Engineer: The target is a CheW-like domain-containing protein from Lactobacillales: MEQYIVFTSHDQLFCLPVTVVRRIVEAENFVPIPDVPAYILGVYEYEEQMLPIIDLKAKLFNDPTVKNTENKVILCQWQEQTIGIYVESIRGIMMLEDTDYERELTKAKLKRGYIGKFLKLDDEVVISLELEYLFNNEQAQELMDSVDQAKEDQILNQPAKDTEGDDQ

The starting design is a 63-residue minibinder: NRPLTPYELYVAVAFTTIKYVQKYGTTDYEEIFKFLKKKFGKKLPDSRIDTILRIMLNIIKNQ

Modelled complex:
Amino acid sequence: MEQYIVFTSHDQLFCLPVTVVRRIVEAENFVPIPDVPAYILGVYEYEEQMLPIIDLKAKLFNDPTVKNTENKVILCQWQEQTIGIYVESIRGIMMLEDTDYERELTKAKLKRGYIGKFLKLDDEVVISLELEYLFNNEQAQELMDSVDQAKEDQILNQPAKDTEGDDQ
Amino acid sequence: NRPLTPYELYVAVAFTTIKYVQKYGTTDYEEIFKFLKKKFGKKLPDSRIDTILRIMLNIIKNQ
């Protein structure tokens, strides 16, 4: 029995263990990155770090999330960094258990990758997300490169205090 | 002979998808959706069948 944050993407309930979640934030102010896969919405500045924001619906279903006031970003641990997962809405924090039916799916010998366990909430199926498997090696490198590009663009284009805006 | 719960229906659609792919060797969305709609369309709306099918195809294709 474990605590999970339960959320919706593409009319499906997903979850992440609370232990990998750092924070839930409103994701209205991230900076787009040009020339990245459609599921990378941009970067979000959090505690002086630039965090990539991933549209979960776009990543899993090739459909962009329709933006509205219920959308949230789940800041969570991925490898040695923090990323943001952009979701349709958050249902809440709940205790979920495996079921006998999860064992039957395992007997079918399917590698589920980033779609981990099938759990139950009342009469609904909740799918745990395995963040370790969300990106293959090429996608992970592309994600890191996009963050590095955004940091470089911020440095070069930042009207910082050492960039003189005193051409009055 | 009781009706299936929404949870049991979900899993029935998921398993039917797995069995279909194993039997016919295809991951064609339209072909499988038509089959699932014939079998479950009176019990589940198209949107639920669509969501479950797309999840299961994603799992199967990542093998």

How does it sit?

Analyst: All structures and binding effects here are computed predictions, with no experimental measurement behind them. The binder docks through helices 1 and 3. On helix 1, Tyr7, Tyr10 and Val11 cover a patch around target Tyr101 and Val125. On helix 3, Arg48, Thr51 and Arg54 hydrogen-bond to the target loop at His10 and Asp11, while Ile55 and Ile59 meet hydrophobic target residues including Phe61, Leu110 and Phe118.

Engineer: What happens in the first trial, Val11→Thr/Arg48→Ile/Asp50→Asn?

Analyst: The calculation strongly disfavors it and finds no reliable binding arrangement. Val11 originally rests on target Tyr101, Arg48 hydrogen-bonds to the backbone of target Asp11, and Asp50 is peripheral. Threonine adds polarity to a packing contact and isoleucine cannot supply arginine's bond, so either could be responsible.

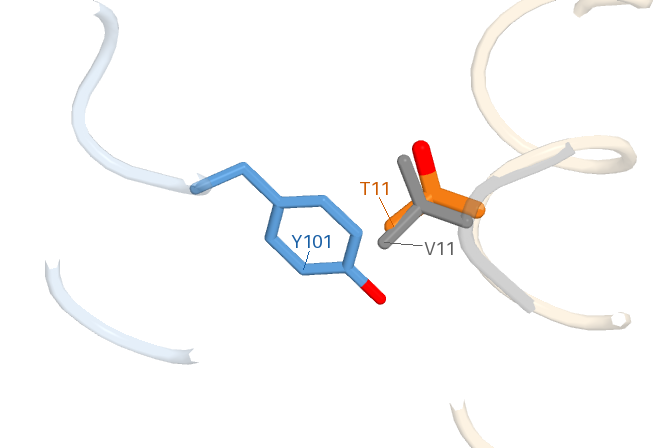
Val11→Thr is overlaid on the earlier pose near target Tyr101, with the old side chain gray, the new one orange and the target blue. These views use one predicted model apiece and draw its polar contacts as dashes; the text counts only contacts that most of the models share.

Engineer: And Tyr10→Phe/Ile18→Leu/Glu30→Asp/Asn58→Lys?

Analyst: It comes out about level, so the starting design stays. Without its hydroxyl, residue 10 leaves target Gln12 and packs against target Phe118 as well as Val125. Lys58 keeps the bond to the target Leu60 backbone but exchanges target Tyr114 for packing on Leu60 and Ile115. Residue 18 still meets target Leu110, and residue 30 remains outside the interface.

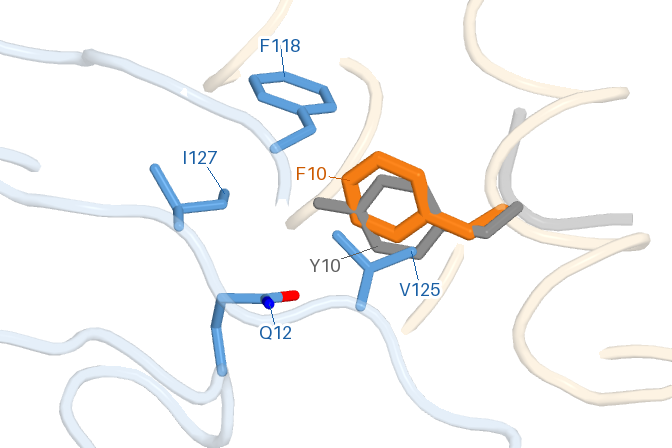
Tyr10→Phe is shown with target Gln12, Phe118, Val125 and Ile127.

Engineer: How does Pro6→Arg/Arg54→Ile fare?

Analyst: It is disfavored. Arg54 hydrogen-bonds to target His10 and the Phe61 backbone, and forms a salt bridge with target Asp63. Isoleucine retains only the packing on that phenylalanine. A new backbone hydrogen bond from Arg6 to target Asp123 apparently does not compensate, and binder Tyr10 also loses target Gln12.

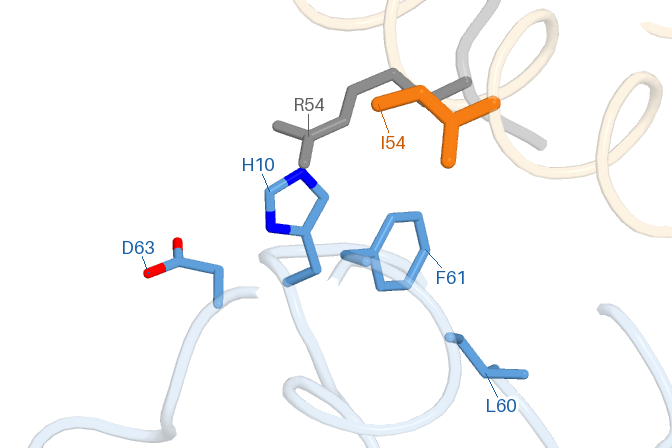
Arg54→Ile is shown with target His10, Phe61 and Asp63.

Engineer: What about Tyr10→Phe/Val11→Ile/Phe15→Asp?

Analyst: This is favored by the calculation and becomes the running best. Phe10 again trades target Gln12 for Phe118, Ile11 keeps target Tyr101, and residue 15 moves from target Glu104 and Leu105 to that same tyrosine. Helix 1 may fit the hydrophobic patch more closely, though no single change can take the credit.

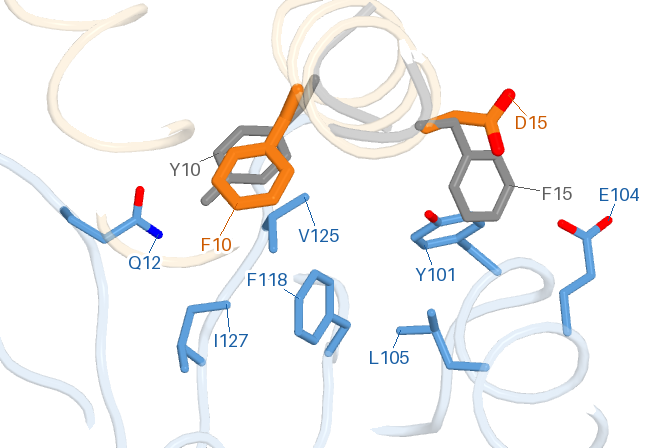
Tyr10→Phe/Phe15→Asp is shown with target Gln12, Tyr101, Glu104, Leu105 and Phe118.

Engineer: On that background, what does Arg54→Gln/Asn58→Lys do?

Analyst: The calculation favors it, and both changes carry forward. By now Arg54 only packs against target Phe61, which glutamine also does. Lys58 retains asparagine's contact with target Tyr114 and adds packing and a hydrogen bond at target Leu60. Lysine plausibly suits this site because its long carbon chain ends in a donor for the backbone oxygen.

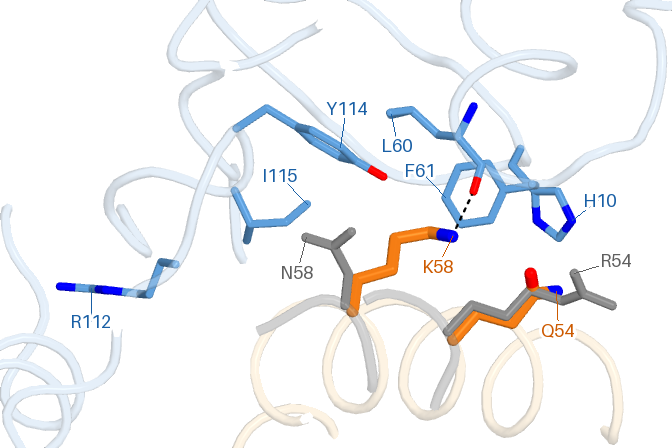
Arg54→Gln/Asn58→Lys is shown with target Leu60, Phe61 and Tyr114.

Engineer: What comes of Pro6→Asn/Ile55→Val/Lys58→Tyr/Gln63→Glu?

Analyst: It is disfavored, and the binder shifts position. The smaller Val55 loses target Gln12 and Ile115. Tyr58 reaches target Leu134 but gives up the bond to Leu60, while Glu63 lets go of target Leu110 and Lys111. Asn6 gains a backbone bond to target Asp123, apparently too little to offset the losses along helix 3 and the tail.

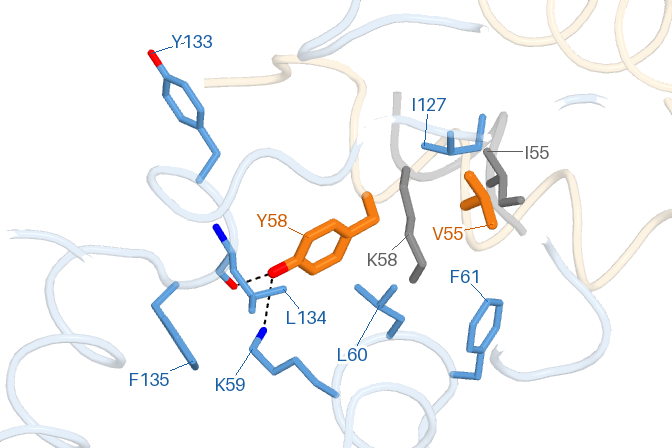
Ile55→Val/Lys58→Tyr is shown with target Leu60, Phe61, Ile127 and Leu134.

Engineer: And Gln54→Gly/Met56→Val/Lys58→Met?

Analyst: The calculation disfavors this trial. Gly54 no longer reaches target Phe61, and Val56 loses methionine's contact with target Phe118. Met58 lies against target Leu60, Phe61 and Ile115 but cannot donate lysine's hydrogen bond. Glycine may also loosen helix 3.

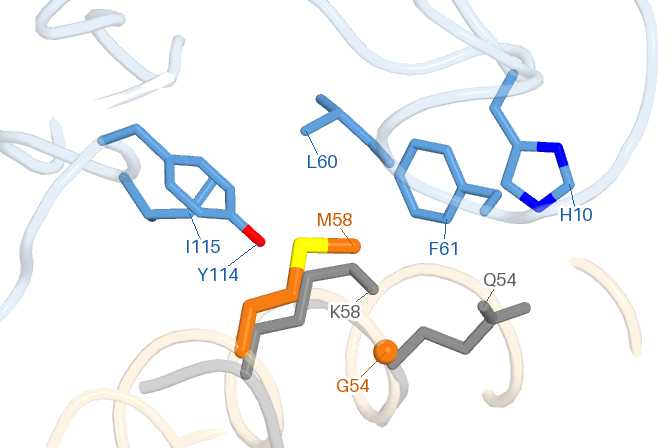
Gln54→Gly/Lys58→Met is shown with target Leu60, Phe61, Tyr114 and Ile115.

Engineer: How about Tyr7→Arg/Asn62→Asp/Gln63→Trp?

Analyst: It is disfavored against the running best. Arg7 gains a salt bridge with target Asp123 but loses target Thr99. In the tail, residues 62 and 63 both surrender hydrogen bonds to the target Lys111 backbone, with Trp63 bonding to target Lys109 instead. Binder Lys58 also leaves target Leu60. A new charge pair does not guarantee a better interface overall.

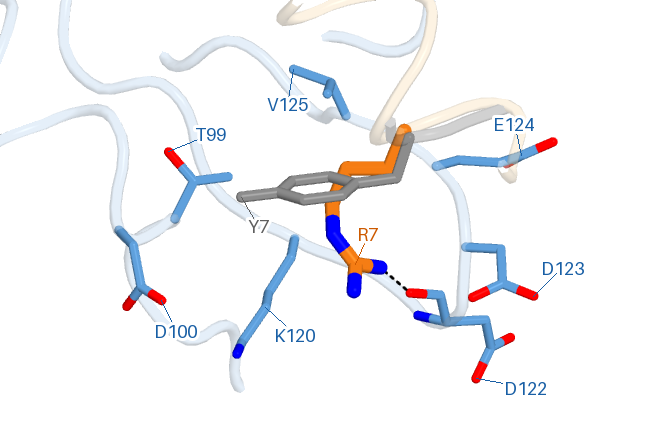
Tyr7→Arg is shown with target Thr99, Lys120, Asp122 and Asp123.

Engineer: What does Phe35→His/Asn62→Gly give?

Analyst: The calculation is essentially indifferent, and neither change is kept. Residue 35, on helix 2, has no lasting target contact in either form. Gly62 loses asparagine's hold on target Lys111, while binder Gln63 leaves target Leu110 and Lys111 for a backbone-to-backbone bond with Tyr114. These exchanges may roughly cancel.

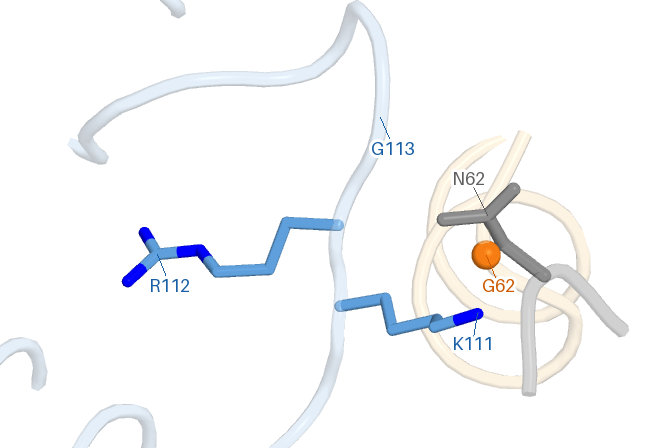
Asn62→Gly is shown with target Lys111, Arg112 and Gly113.

Engineer: And Tyr7→Asn/Phe10→Met/Gln54→Met?

Analyst: That is heavily disfavored, with no dependable placement of the binder. In the running best, Tyr7 lies against target Thr99, Lys120, Asp123 and Val125, and Phe10 against target Phe118 and Val125. Removing both rings probably strips helix 1 of broad packing surfaces, though replacing Gln54 beside target Phe61 could contribute.

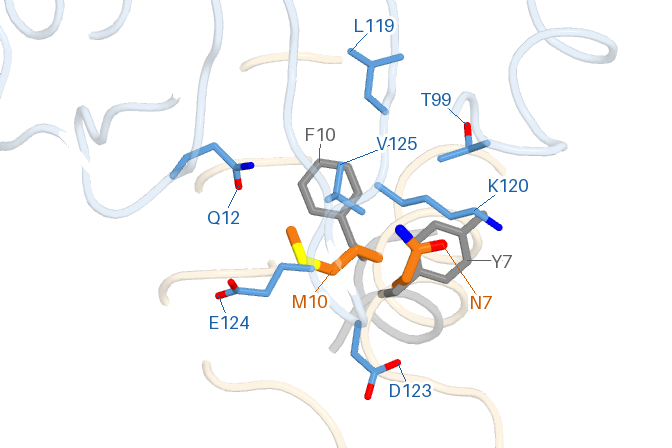
Tyr7→Asn/Phe10→Met is shown with target Thr99, Lys120, Asp123 and Val125.

Engineer: What about Tyr7→Ile/Phe10→Ser/Asn62→Ser?

Analyst: It too is strongly disfavored, and its new contacts are too uncertain to describe. The same two rings disappear, along with the asparagine that bonds to target Lys111. Glycine at 62 is tolerated in an earlier trial, so suspicion falls on helix 1, where a small polar serine seems a poor partner for target Phe118 and Val125.

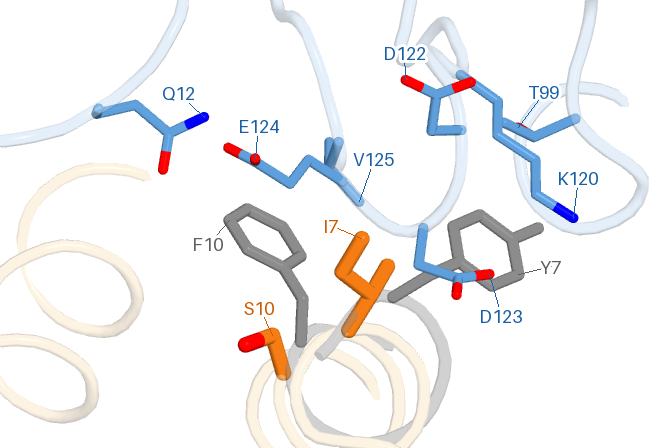
Tyr7→Ile/Phe10→Ser is overlaid on the earlier pose near target Thr99, Lys120, Asp123 and Val125.

Engineer: How does Lys43→Glu/Lys58→Asn compare?

Analyst: The calculation disfavors it. Asn58 hydrogen-bonds to target Tyr114 and touches Ile115, but loses both the packing and the bond at target Leu60. Residue 43 stays off the interface, so the shorter reach at 58 is the likelier cause, although the charge reversal cannot be excluded.

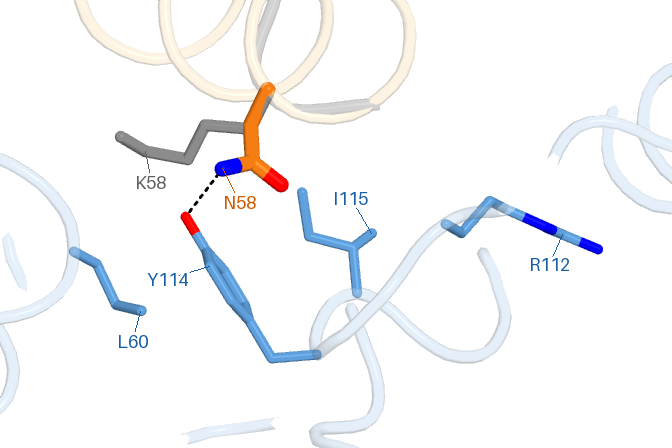
Lys58→Asn is shown with target Leu60, Tyr114 and Ile115.

Engineer: What happens with Ala12→Gly/Ile18→Leu/Ile59→Val/Asn62→Gly?

Analyst: It is favored, and all four changes enter the running best. Leu18 settles against target Ala108, where isoleucine only grazes the surface. Val59 drops target Arg112 but keeps Leu110, Ile115 and Phe118. Gly62 releases target Lys111, and binder Gln63 again pairs with the target Tyr114 backbone. Residue 12 makes no steady contact, while binder Asp15 gains a bond to target Tyr101. Binder Ile55 loses some packing, so the contacts do not single out a cause.

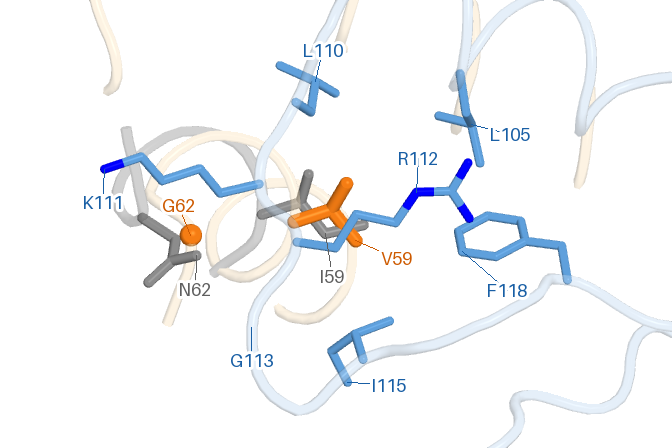
Ile59→Val/Asn62→Gly is shown with target Leu110, Lys111, Arg112, Ile115 and Phe118.

Engineer: From there, what of Ile11→Phe/Met56→Ile/Val59→Ile/Gly62→Gln?

Analyst: This set is disfavored by the calculation. Phe11 adds target Thr99 and Phe118, Gln62 reaches target Tyr114, and Ile59 keeps valine's partners. However, Ile56 only brushes target Phe118, and binder Asp15 loses target Tyr101. The larger ring at 11 may be displacing its neighbors.

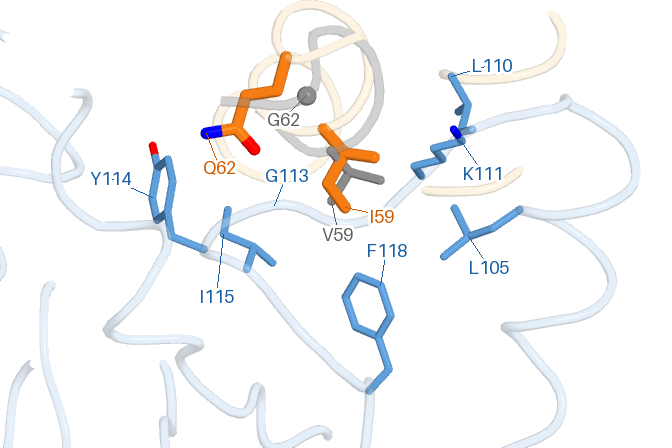
Val59→Ile/Gly62→Gln is shown with target Leu110, Tyr114, Ile115 and Phe118.

Engineer: And Asp15→Gly/Val59→Glu/Ile60→Leu?

Analyst: It is disfavored by a wide margin. Glu59 hydrogen-bonds to the backbone of target Tyr114 and Ile115, but abandons target Leu110 and Phe118. Gly15 loses target Tyr101, while residue 60 stays marginal. A charge at a hydrophobic site is a plausible cost, perhaps compounded by another glycine in helix 1.

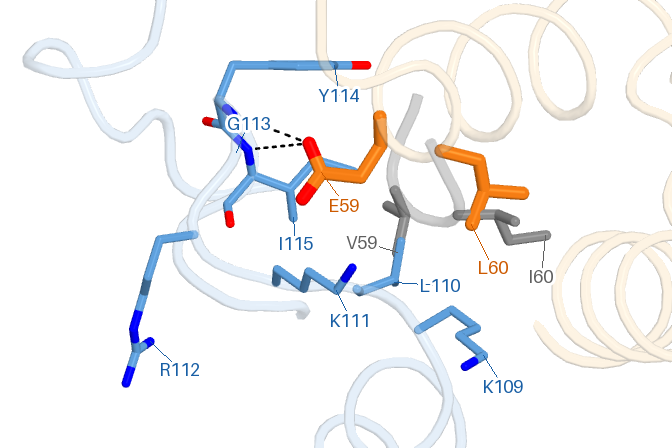
Val59→Glu/Ile60→Leu is shown with target Leu110, Gly113, Tyr114 and Ile115.

Engineer: What does Pro6→Tyr/Leu18→Ile/Ile60→Val/Gly62→Gln do?

Analyst: The calculation disfavors it. Ile18 loses target Ala108, and Val60 loses a faint contact with target Leu110. Tyr6 gains a backbone bond to target Asp123, and Gln62 leans on target Lys111 and Arg112. Meanwhile binder Gln63 loses its bond to target Tyr114 and binder Val59 leaves target Phe118, which suggests a less suitable fit at this end.

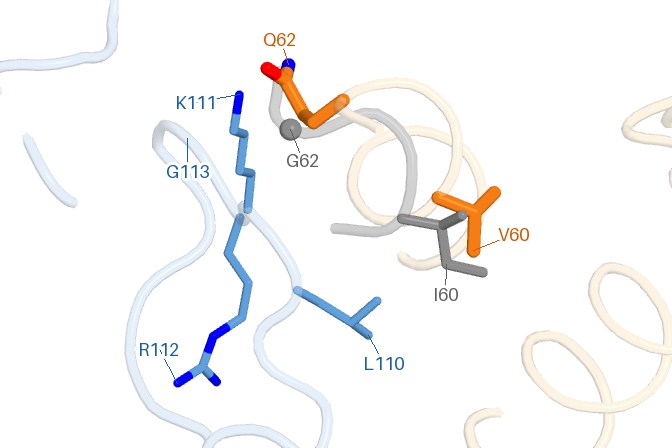
Ile60→Val/Gly62→Gln is shown with target Leu110, Lys111, Arg112 and Gly113.

Engineer: How about Asp15→Val/Met56→Gln/Val59→Lys?

Analyst: It is sharply disfavored, and no trustworthy pose emerges. Met56 and Val59 normally share target Phe118, so these changes bring polar and charged groups to a hydrophobic surface. That reading fits the earlier result with glutamate at 59, but both trials also remove Asp15, which bonds to target Tyr101.

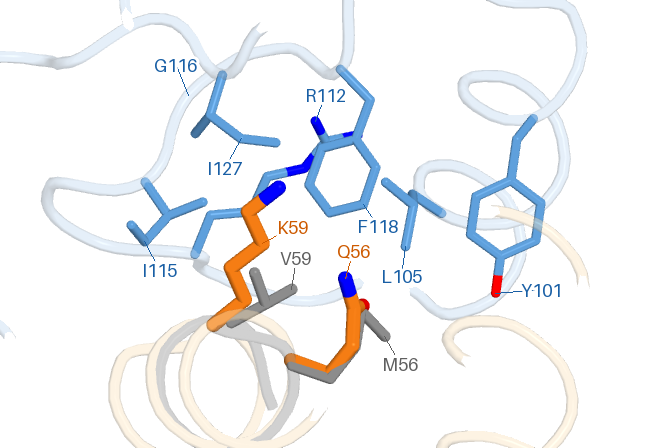
Met56→Gln/Val59→Lys is overlaid on the earlier pose near target Tyr101, Leu105, Ile115 and Phe118.

Engineer: And Ala14→Glu/Lys19→Glu/Arg48→Met/Thr51→Ile?

Analyst: The calculation strongly disfavors it and cannot place the binder reliably. Arg48 bonds to target Asp11 and Gln12, and Thr51 to target His10, and the nonpolar side chains cannot replace those bonds. Glu14 would also put a charge near target Tyr101 and Phe118, and Glu19 might repel target Glu104. These possible costs cannot be separated.

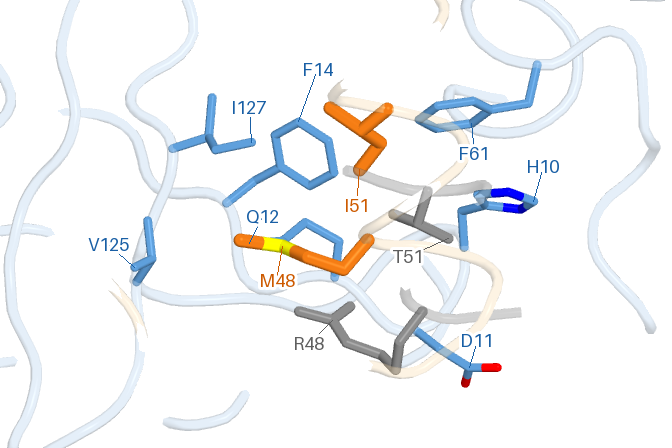
Arg48→Met/Thr51→Ile is shown with target His10, Asp11, Gln12 and Phe61.

Engineer: Which design is best overall?

Analyst: The one from the thirteenth trial, strongly favored over the start and with a confidently predicted interface. It carries Tyr10→Phe/Val11→Ile/Ala12→Gly/Phe15→Asp/Ile18→Leu/Arg54→Gln/Asn58→Lys/Ile59→Val/Asn62→Gly.

Its sequence is: NRPLTPYELFIGVADTTLKYVQKYGTTDYEEIFKFLKKKFGKKLPDSRIDTILQIMLKVIKGQ

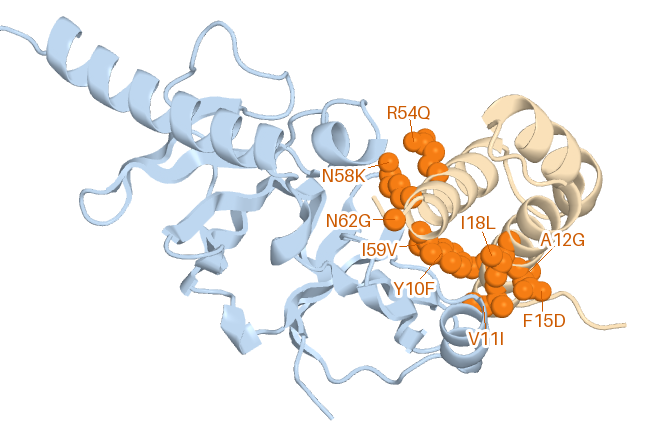
The final complex shows the target in pale blue, the binder in pale orange and the side chains that differ from the start as orange spheres.

Engineer: So what does this target want from a binder?

Analyst: The predictions favor a hydrophobic center with hydrogen bonds around its edge, though the changes come in groups, so each position's role is inferred. On helix 1, that means aromatic rings at 7 and 10 over target Val125 and its neighbors, an aliphatic residue at 11 and aspartate at 15 against target Tyr101, and leucine at 18 by target Ala108.

On helix 3, they favor hydrogen-bonding side chains at 48 and 51 for target His10 through Gln12, and nonpolar Ile55, Met56 and Val59 for the surface spanning target Phe61, Ile115 and Phe118. Lysine at 58 reaches the target Leu60 backbone, and glycine at 62 accompanies a backbone bond from the tail to target Tyr114.

The combinations to avoid, as predicted, are those that remove both helix 1 rings, make residue 48 nonpolar, or put a charge at 59 while giving up Asp15.